A phenylalanine on a strand of the target, the Spermatogenesis-associated protein 20-like TRX domain-containing protein, lies where the first two helices of a 75-residue minibinder come to rest. Other aromatic residues surround it, with helices and loops at the rim.

Target sequence: MKIPNQLADSRSPYLLQHADNPVDWKTWSEPAFDEARDLDVPIFLSIGYSTCHWCHVMAHESFENEKIAAEMNDRFVNIKVDLEERPDVDRIYMAYVQSLTGSGGWPMSVWLTPDRKPFYGGTYFPLTTVAGG

Starting binder: QLGIALERVEEIFKNSPNAMRSLLFFMSVNPDHDSARRFLRLFPSSVLRRMYKAATELGYENVRKIVEEVLKEQQ

Backbone model:
């Protein structure tokens, strides 16, 4: 039986919509950064908002997939951010993604060190365990 | 500009080997190989050689081939 992730305690409509994902989403918080540091794993940062069509499409394709979620939970501390709650966080990492890829938008996915330094990122990133599939 | 300091990828992968492993996992399950090649071309050959070895050990054959292609372009 799967308990809802940490987002279930949020007041954000966007974050609440993802509280049932098998990905163990955490909020943008010092305990989450400390966990990433203690486990020596990167942070996977996903940023979106409640009316973002492609944010919900990506969640259905990727974050609701049990196999993908299990691998993400093993390899990352996974943090989800509502850009309407944290426009400061969105602005910082959007600038990085734009410099890296030449474009921006949502959903945004950014790979961070435990000290929040970005080392990869982009927008719409569907994930699958079956290549081509 | 960014509100946080950028760090060279060599330093990131040296200080956090799991950062490299997580990126290789992502590339192994993402079908957009053209984007992967463009990103990998930003790395020096020393980093690419470490990624090649790690992708081999992890069994990510699709990623290993892409890294190998980029390495050959740099020689």
């Amino acid at each position: 039986m799967k308990i809802p992730n940490q987002l279930a305690d949020s007041r954000s409509p966007y974050l609440l919509q993802h509280a049932d994902n098998p990905v163990d989403w955490k909020t943008w918080s010092e305990p989450a950064f400390d966990e990433a540091r203690d486990l020596d794993v990167p942070i996977f940062l996903s940023i979106g908002y409640s009316t973002c069509h492609w944010c919900h499409v990506m969640a259905h394709e990727s974050f609701e997939n049990e196999k993908i979620a299990a691998e993400m939970n093993d390899r990352f501390v996974n943090i989800k951010v509502d850009l309407e709650e944290r426009p400061d966080v969105d602005r910082i990492y959007m600038a990085y993604v734009q410099s890296l890829t030449g474009s921006g938008g949502w959903p945004m996915s950014v790979w961070l060190t435990p000290d929040r330094k970005p080392f990869y990122g982009g927008t719409y990133f569907p994930l699958t365990t079956v290549a081509g599939g | 500009q960014l509100g946080i300091a950028l760090e060279r990828v060599e330093e990131i992968f040296k200080n956090s080997p799991n950062a490299m492993r997580s990126l290789l996992f992502f590339m192994s399950v993402n079908p957009d190989h053209d984007s992967a090649r463009r990103f990998l071309r930003l790395f020096p050959s020393s980093v690419l050689r470490r990624m090649y070895k790690a992708a081999t050990e992890l069994g990510y054959e699709n990623v290993r081939k892409i890294v190998e292609e980029v390495l050959k372009e740099q020689q």

That residue is target Phe119; from here on, residues belong to the binder unless marked as the target's. Every structure and outcome here is computed, and none rests on a binding measurement. The starting binder is our current lead, and each step is compared with the lead at that point.

What happens with p.Phe25Leu and p.Phe26Lys in helix 2, where Phe25 rests against target Glu71 and Arg75, and Phe26 against target Trp111 and Leu127?

Prediction: The pair is expected to be harmful. No reliable binding pose emerges; a charged lysine may suit this hydrophobic patch poorly, though either mutation could be responsible.

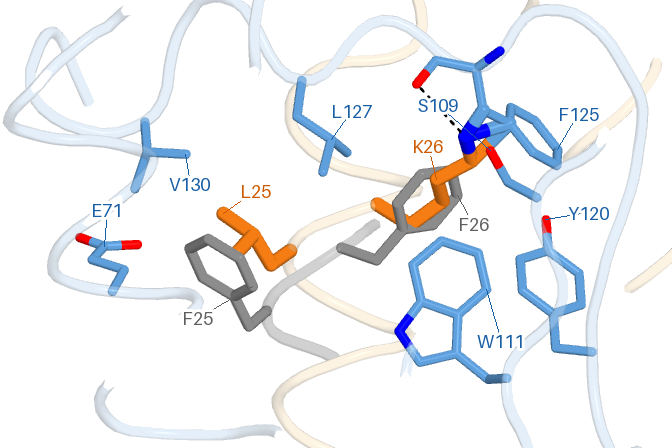
Mutations p.Phe25Leu and p.Phe26Lys near target Glu71, Trp111 and Leu127, with old side chains gray, new ones orange and target residues blue. Dashes in these pictures mark polar contacts in a single prediction; the description keeps to bonds found in a majority of the models.

How about p.Phe13Tyr and p.Asn15Asp in helix 1? Phe13 touches target Phe119, while Asn15 has no lasting partner.

Prediction: This step is also predicted to be harmful. The binder cannot be placed with confidence, so contacts cannot tell us whether the hydroxyl or the charge matters.

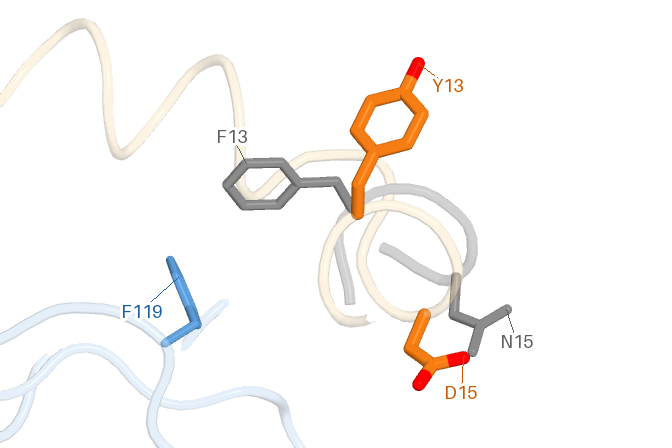
Mutations p.Phe13Tyr and p.Asn15Asp, shown with target Phe119.

What if we combine p.Gln1Asn, p.Ile4Val, p.Ala5Ile and p.Leu23Phe? Gln1 is free of steady contacts, Ile4 meets target Tyr93 and Arg116, Ala5 grazes target Lys117, and Leu23 lies against target Tyr120.

Prediction: The set is predicted to be harmless but no improvement, so the current lead stays. The pose shifts: Ile5 reaches target Tyr96 and Ser99, Val9 meets target Phe119, and Phe23 keeps target Tyr120. Val4 disengages, Leu6 leaves target Tyr96, and Glu7 loses its salt bridge to target Lys117. Gains and losses plausibly cancel.

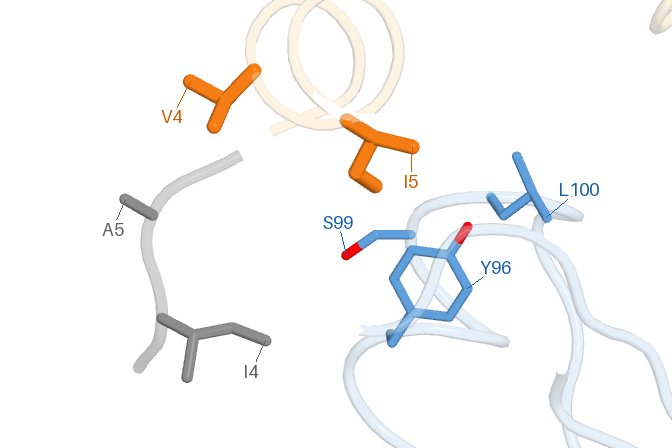
Mutations p.Ile4Val and p.Ala5Ile near target Tyr96, Ser99 and Leu100, with the old binder laid onto the new pose.

Asn18, in helix 2, hydrogen-bonds to the backbone of target Asp40. What follows from p.Asn18Tyr, together with p.Gln1Trp at the free terminus?

Prediction: A harmful result is expected. There is no dependable pose to inspect, but tyrosine may be too long to reproduce asparagine's bond.

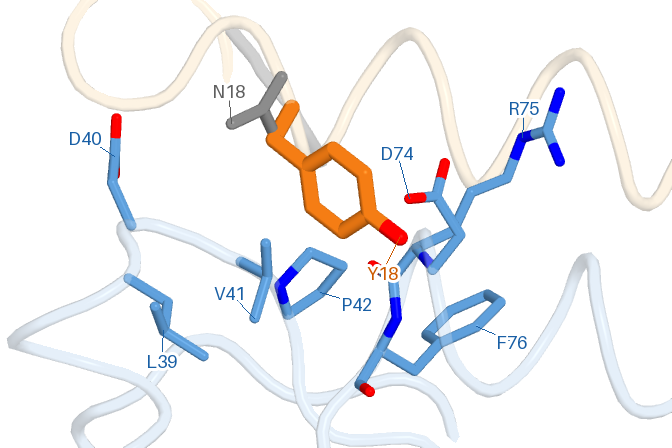
Mutation p.Asn18Tyr near target Asp40, Val41 and Pro42, with the variant laid onto the earlier pose.

Where do p.Leu23Ala and p.Phe26Met take us, given that Leu23 touches target Tyr120 and Phe26 touches target Trp111 and Leu127?

Prediction: Together they are predicted to be helpful, and they enter the current lead. Ala23 still meets target Tyr120, while Met26 reaches target Phe76, Trp111, Tyr120 and Leu127. Ser22 gains target Phe119 and Asn30 gains target Phe125, though Leu6 and Val29 give up some packing. A flexible methionine beside a small alanine may let helix 2 settle more snugly.

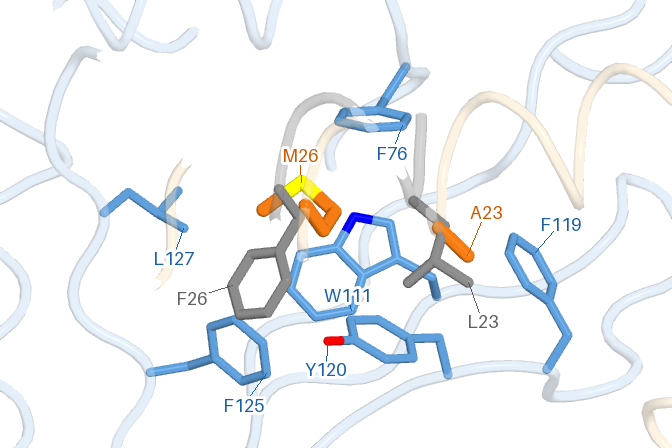
Mutations p.Leu23Ala and p.Phe26Met among target Phe76, Trp111, Tyr120 and Leu127.

What would you expect of p.Leu6Phe, p.Phe25Glu, p.Phe39Leu and p.Tyr60Phe? Leu6 touches target Pro118, Phe25 meets target Glu71 and Arg75, Phe39 in helix 3 covers target Leu100 and Tyr120, and loop residue Tyr60 hydrogen-bonds to target Arg75.

Prediction: The combination is predicted to be harmful. Phe6 adds target Ile92 and Tyr96, and Leu39 keeps the old partners, but Glu25 only brushes target Arg75 and Phe60 loses contact. Weakening the contacts around that arginine may outweigh the gain.

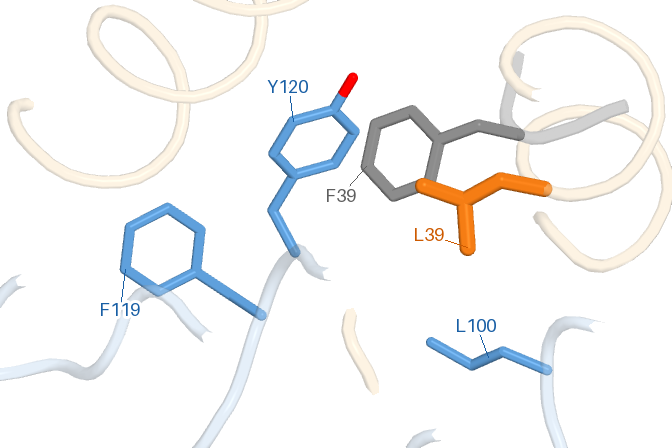
Mutation p.Phe39Leu beside target Leu100, Phe119 and Tyr120.

Val9 sits against target Tyr96 and Phe119, and Ser22 against target Phe76 and Phe119. How do p.Val9Phe and p.Ser22Ala fare?

Prediction: They are computed to be harmful. Phe9 trades target Tyr96 for target Leu100, Ala22 adds target Pro42, and more packing appears elsewhere. The contacts do not explain this result.

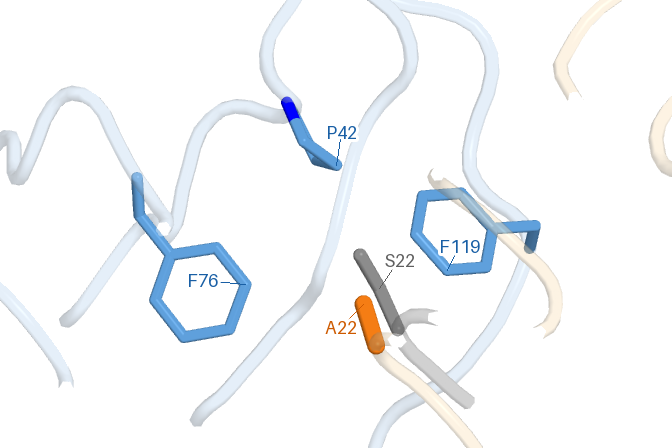
Mutation p.Ser22Ala with target Pro42, Phe76 and Phe119.

What about p.Ala5Gly with p.Phe25Glu? Ala5 skims target Lys117, and Phe25 still leans on target Glu71 and Arg75.

Prediction: Here too the change is predicted to be harmful. Glu25 forms a salt bridge with target Arg75, but Ser22 loses target Phe76 and Met26 loses target Leu127. The charge pair may be a poor substitute for the ring, and glycine may loosen helix 1.

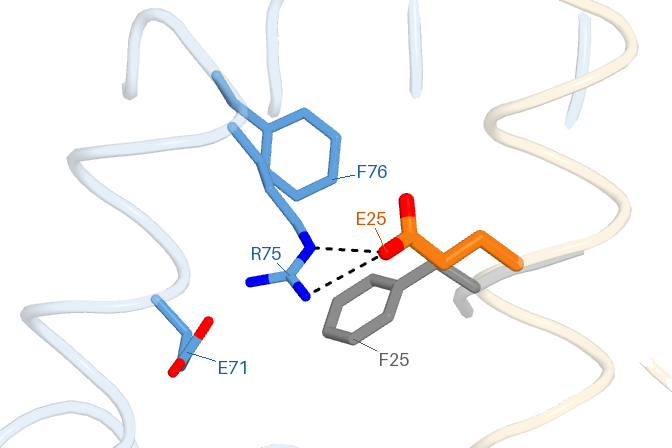
Mutation p.Phe25Glu next to target Glu71, Arg75 and Phe76.

Near the end of helix 2, Val29 lightly touches target Leu127, Thr128 and Val130, while Pro31 in the following loop has no steady partner. What do p.Val29Ile and p.Pro31Lys do?

Prediction: They are predicted to be very helpful, and both join the current lead. Ile29 nestles against target Leu127 and Ala131, and Lys31 lies along target Pro126, Leu127 and Thr128. Backbone hydrogen bonds link Ile29 to target Thr128 and Lys31 to target Pro126, which Asp32 now touches too. Met26 gains target Met72. Replacing proline frees a backbone NH, which, with isoleucine's extra bulk, probably helps the chains pair.

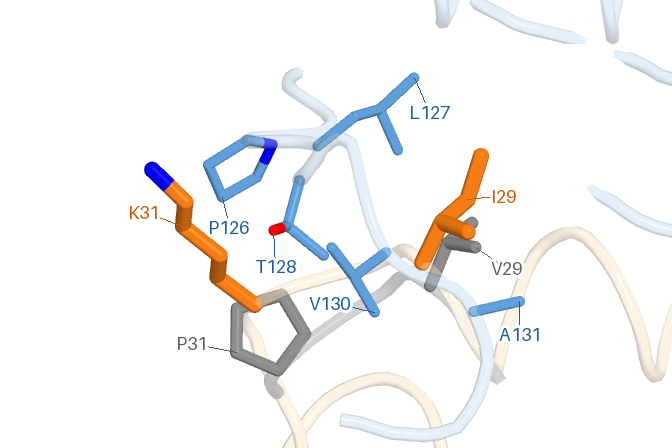
Mutations p.Val29Ile and p.Pro31Lys along target Pro126, Leu127, Thr128 and Ala131.

Ala19 in helix 2 contacts target Phe119, and Leu42 in helix 3 contacts target Leu100. What comes of p.Ala19Ile and p.Leu42Ala?

Prediction: The exchange is expected to be harmful. Ile19 adds target Pro42 and Thr113, but Ala42 falls out of reach and Asp32 leaves target Pro126. Losing leucine's hydrophobic contact may cost more than isoleucine recovers.

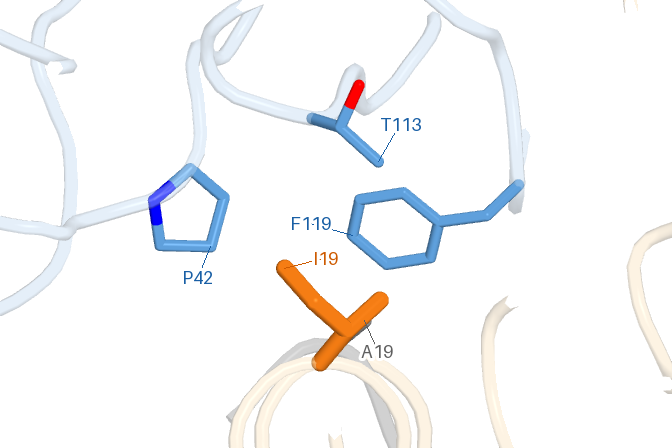
Mutation p.Ala19Ile among target Pro42, Thr113 and Phe119.

And p.Met27Ser with p.Ser28Leu? Met27 rests on target Tyr120, while Ser28 just reaches target Val130, Ala131 and Gly132.

Prediction: This step is predicted to be very harmful. No trustworthy pose remains. Removing methionine from the aromatic surface is a possible cause, but its effect cannot be separated from leucine's.

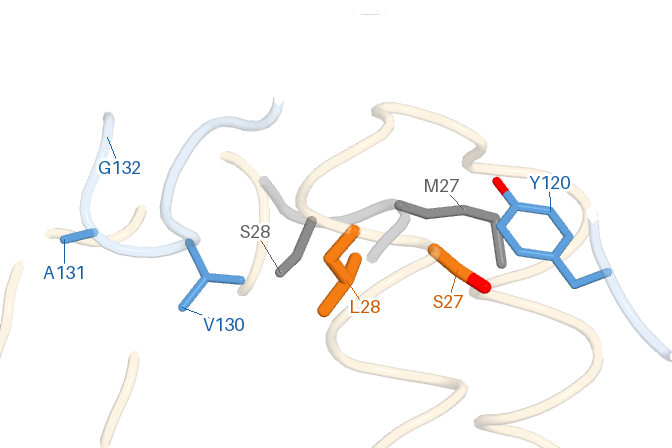
Mutations p.Met27Ser and p.Ser28Leu near target Tyr120, Val130, Ala131 and Gly132.

Ser22 lies against target Phe76 and Phe119, and Phe39 against target Leu100 and Tyr120. Which way do p.Ser22Gly and p.Phe39Tyr move the design?

Prediction: The pair is predicted to be helpful and is carried into the current lead. Tyr39 keeps the ring's packing and hydrogen-bonds to the backbone of target Phe119. Gly22 only grazes target Phe76, Tyr60 regains its bond to target Arg75, and Asn30 leaves target Phe125. The added hydroxyl is a plausible contributor, although glycine may share the credit.

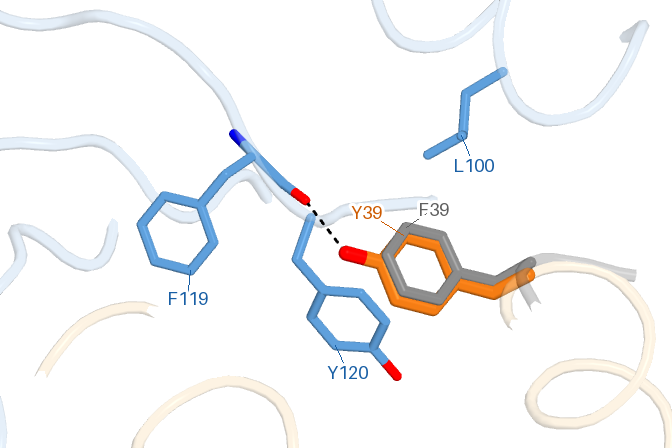
Mutation p.Phe39Tyr beside target Leu100, Phe119 and Tyr120.

What is the effect of p.Phe13His and p.Ile29Thr? Phe13 contacts target Phe119; Ile29 contacts target Leu127 and Ala131 and pairs with the backbone of target Thr128.

Prediction: The effect is computed to be very harmful. His13 still meets target Phe119, and Thr29 keeps the backbone bond but loses isoleucine's packing. Lys31 loses its bond to target Pro126, and Ala23 and Met26 each shed packing. Both mutated sites may prefer nonpolar side chains.

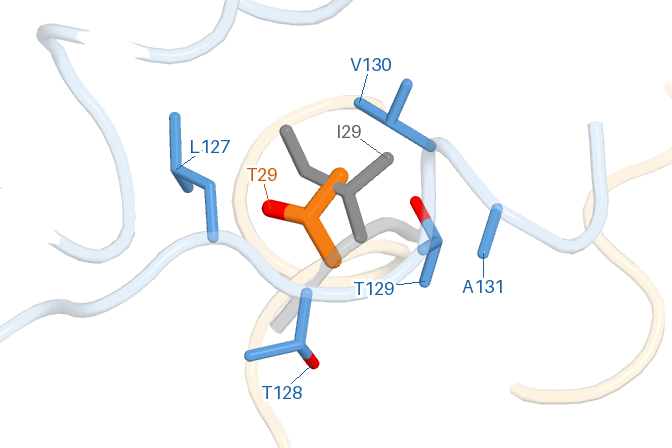
Mutation p.Ile29Thr near target Leu127, Thr128 and Ala131.

Suppose we make p.Gln1His, p.Val9Phe, p.Phe13Tyr and p.Ile29Gln? Gln1 is unengaged, Val9 and Phe13 touch target Phe119, and Ile29 holds the target loop as before.

Prediction: These are predicted to be very harmful. Phe9 and Tyr13 stay on target Phe119, and Tyr13 even bonds to its backbone, but Ala23 leaves it. Gln29 retains only target Leu127, suggesting that a looser hold on the loop contributes.

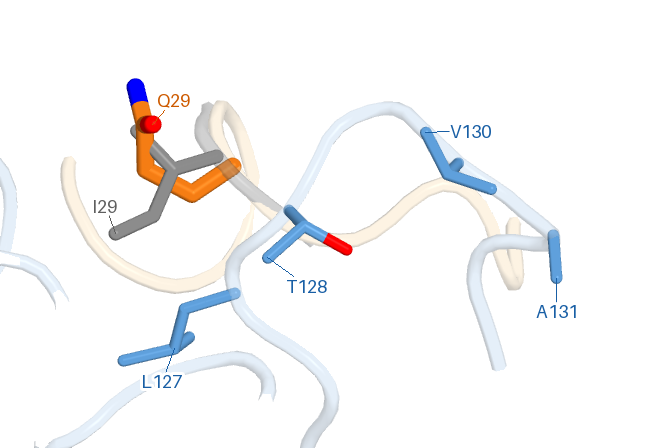
Mutation p.Ile29Gln with target Leu127, Thr128, Val130 and Ala131.

How would you judge p.Ala19Ser, p.Gly22Asp, p.Ile29Val and p.Asp32Glu? Ala19 meets target Phe119, Gly22 skims target Phe76, Ile29 lies along the target loop, and Asp32 touches target Pro126.

Prediction: A very harmful outcome is expected. Asp22 gains packing and a salt bridge with target Arg75, but Ser19 and Val29 hardly reach the target and Glu32 disengages. Asn18 and Tyr60 lose their hydrogen bonds, and Arg21 approaches the like charge of target Arg75. The salt bridge apparently cannot offset all this.

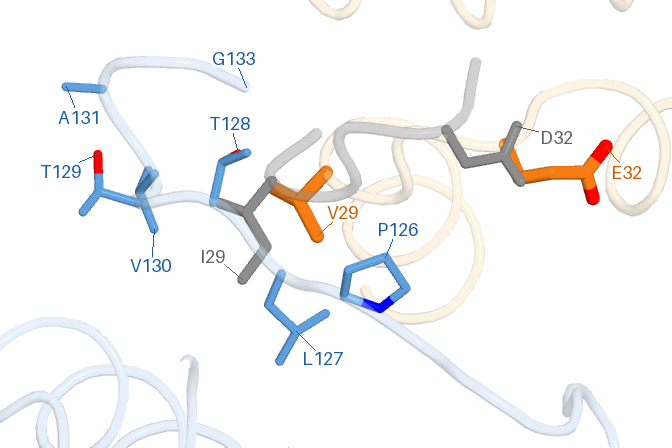
Mutations p.Ile29Val and p.Asp32Glu along target Pro126, Leu127 and Thr128.

Gln1, Ala5 and loop residue Ser16 now lack steady partners, and Ser28 brushes target Gly132. What happens with p.Gln1Asn, p.Ala5Ile, p.Ser16Asn and p.Ser28Gln?

Prediction: The set is predicted to be helpful, giving a new current lead. Ile5 meets target Tyr96, Gln28 hydrogen-bonds to the backbone of target Val130, Asn16 grazes target Thr113, and Asn1 stays free. Ile12 gains target Lys117, and Phe25 gains target Phe76 and Val130. Longer side chains probably extend the interface at its edges.

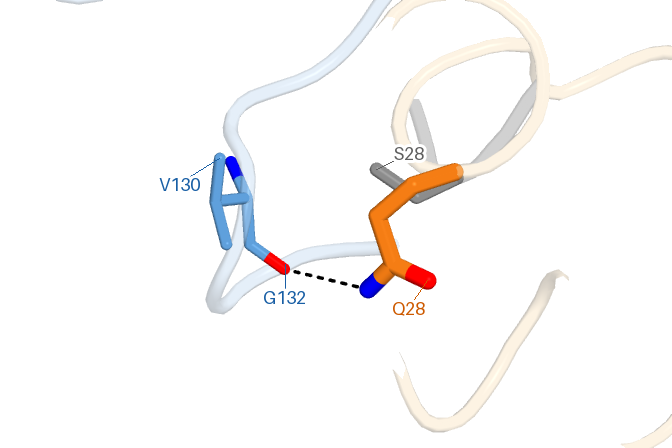
Mutation p.Ser28Gln beside target Val130 and Gly132.

Asn18 bonds to the backbone of target Asp40, while Tyr39 bonds to that of target Phe119 and covers target Leu100 and Tyr120. What do p.Asn18Lys and p.Tyr39His bring?

Prediction: They are predicted to be harmful, and the current lead stands. Lys18 touches target Val41 and Pro42, and His39 touches target Leu100, Tyr120 and Gly121, but neither keeps its hydrogen bond. That loss, with reduced packing by Val9, Ile12 and Phe25, is the likely cost.

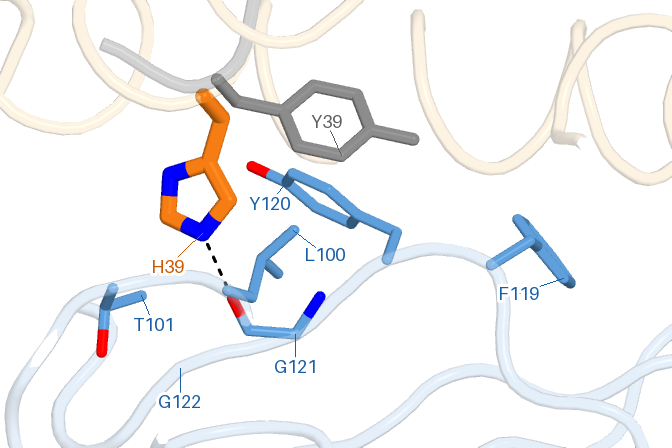
Mutation p.Tyr39His among target Leu100, Phe119, Tyr120 and Gly121.

The best design overall comes from the sixteenth step and is predicted to be far better than the start, with a confidently modelled interface. It carries p.Gln1Asn, p.Ala5Ile, p.Ser16Asn, p.Ser22Gly, p.Leu23Ala, p.Phe26Met, p.Ser28Gln, p.Val29Ile, p.Pro31Lys and p.Phe39Tyr.

Final binder: NLGIILERVEEIFKNNPNAMRGALFMMQINKDHDSARRYLRLFPSSVLRRMYKAATELGYENVRKIVEEVLKEQQ

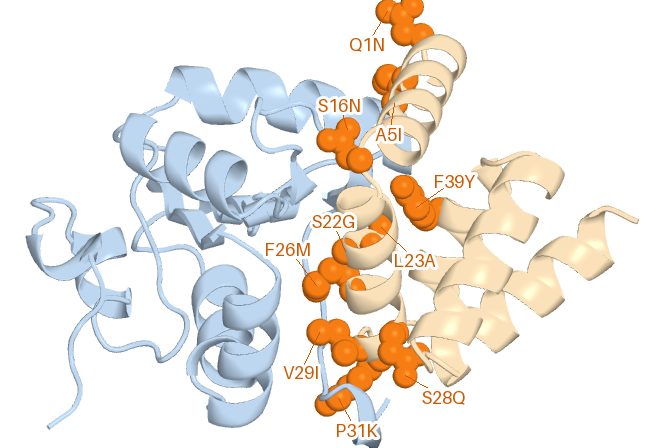
The whole final complex, with the target pale blue, the binder pale orange and side chains that differ from the start as orange spheres.

So what does this target want? Every step changes several residues, so single-position preferences remain inferences. The predictions favor nonpolar cover for target Phe119 and Tyr120, supplied by Val9, Ile12, Phe13, Met27 and small alanines at 19 and 23. They also favor a flexible Met26 by target Trp111, an aromatic Phe25 against target Arg75, minimal bulk at 22, and aliphatic Ile5 and Leu42 on target Tyr96 and Leu100.

Around that core, they favor hydrogen bonds to the target's backbone, from Asn18, Gln28 and Tyr39, with Tyr60 bonding to target Arg75. The largest predicted gain comes with Ile29 and Lys31 pairing along the target loop at Pro126 to Thr128. They disfavor combinations that put a smaller or polar residue at 29, introduce charge at 22, 25 or 26, enlarge Val9, replace Phe13 or Asn18, or trim Met27 or Leu42, even where a new salt bridge or extra packing appears in return.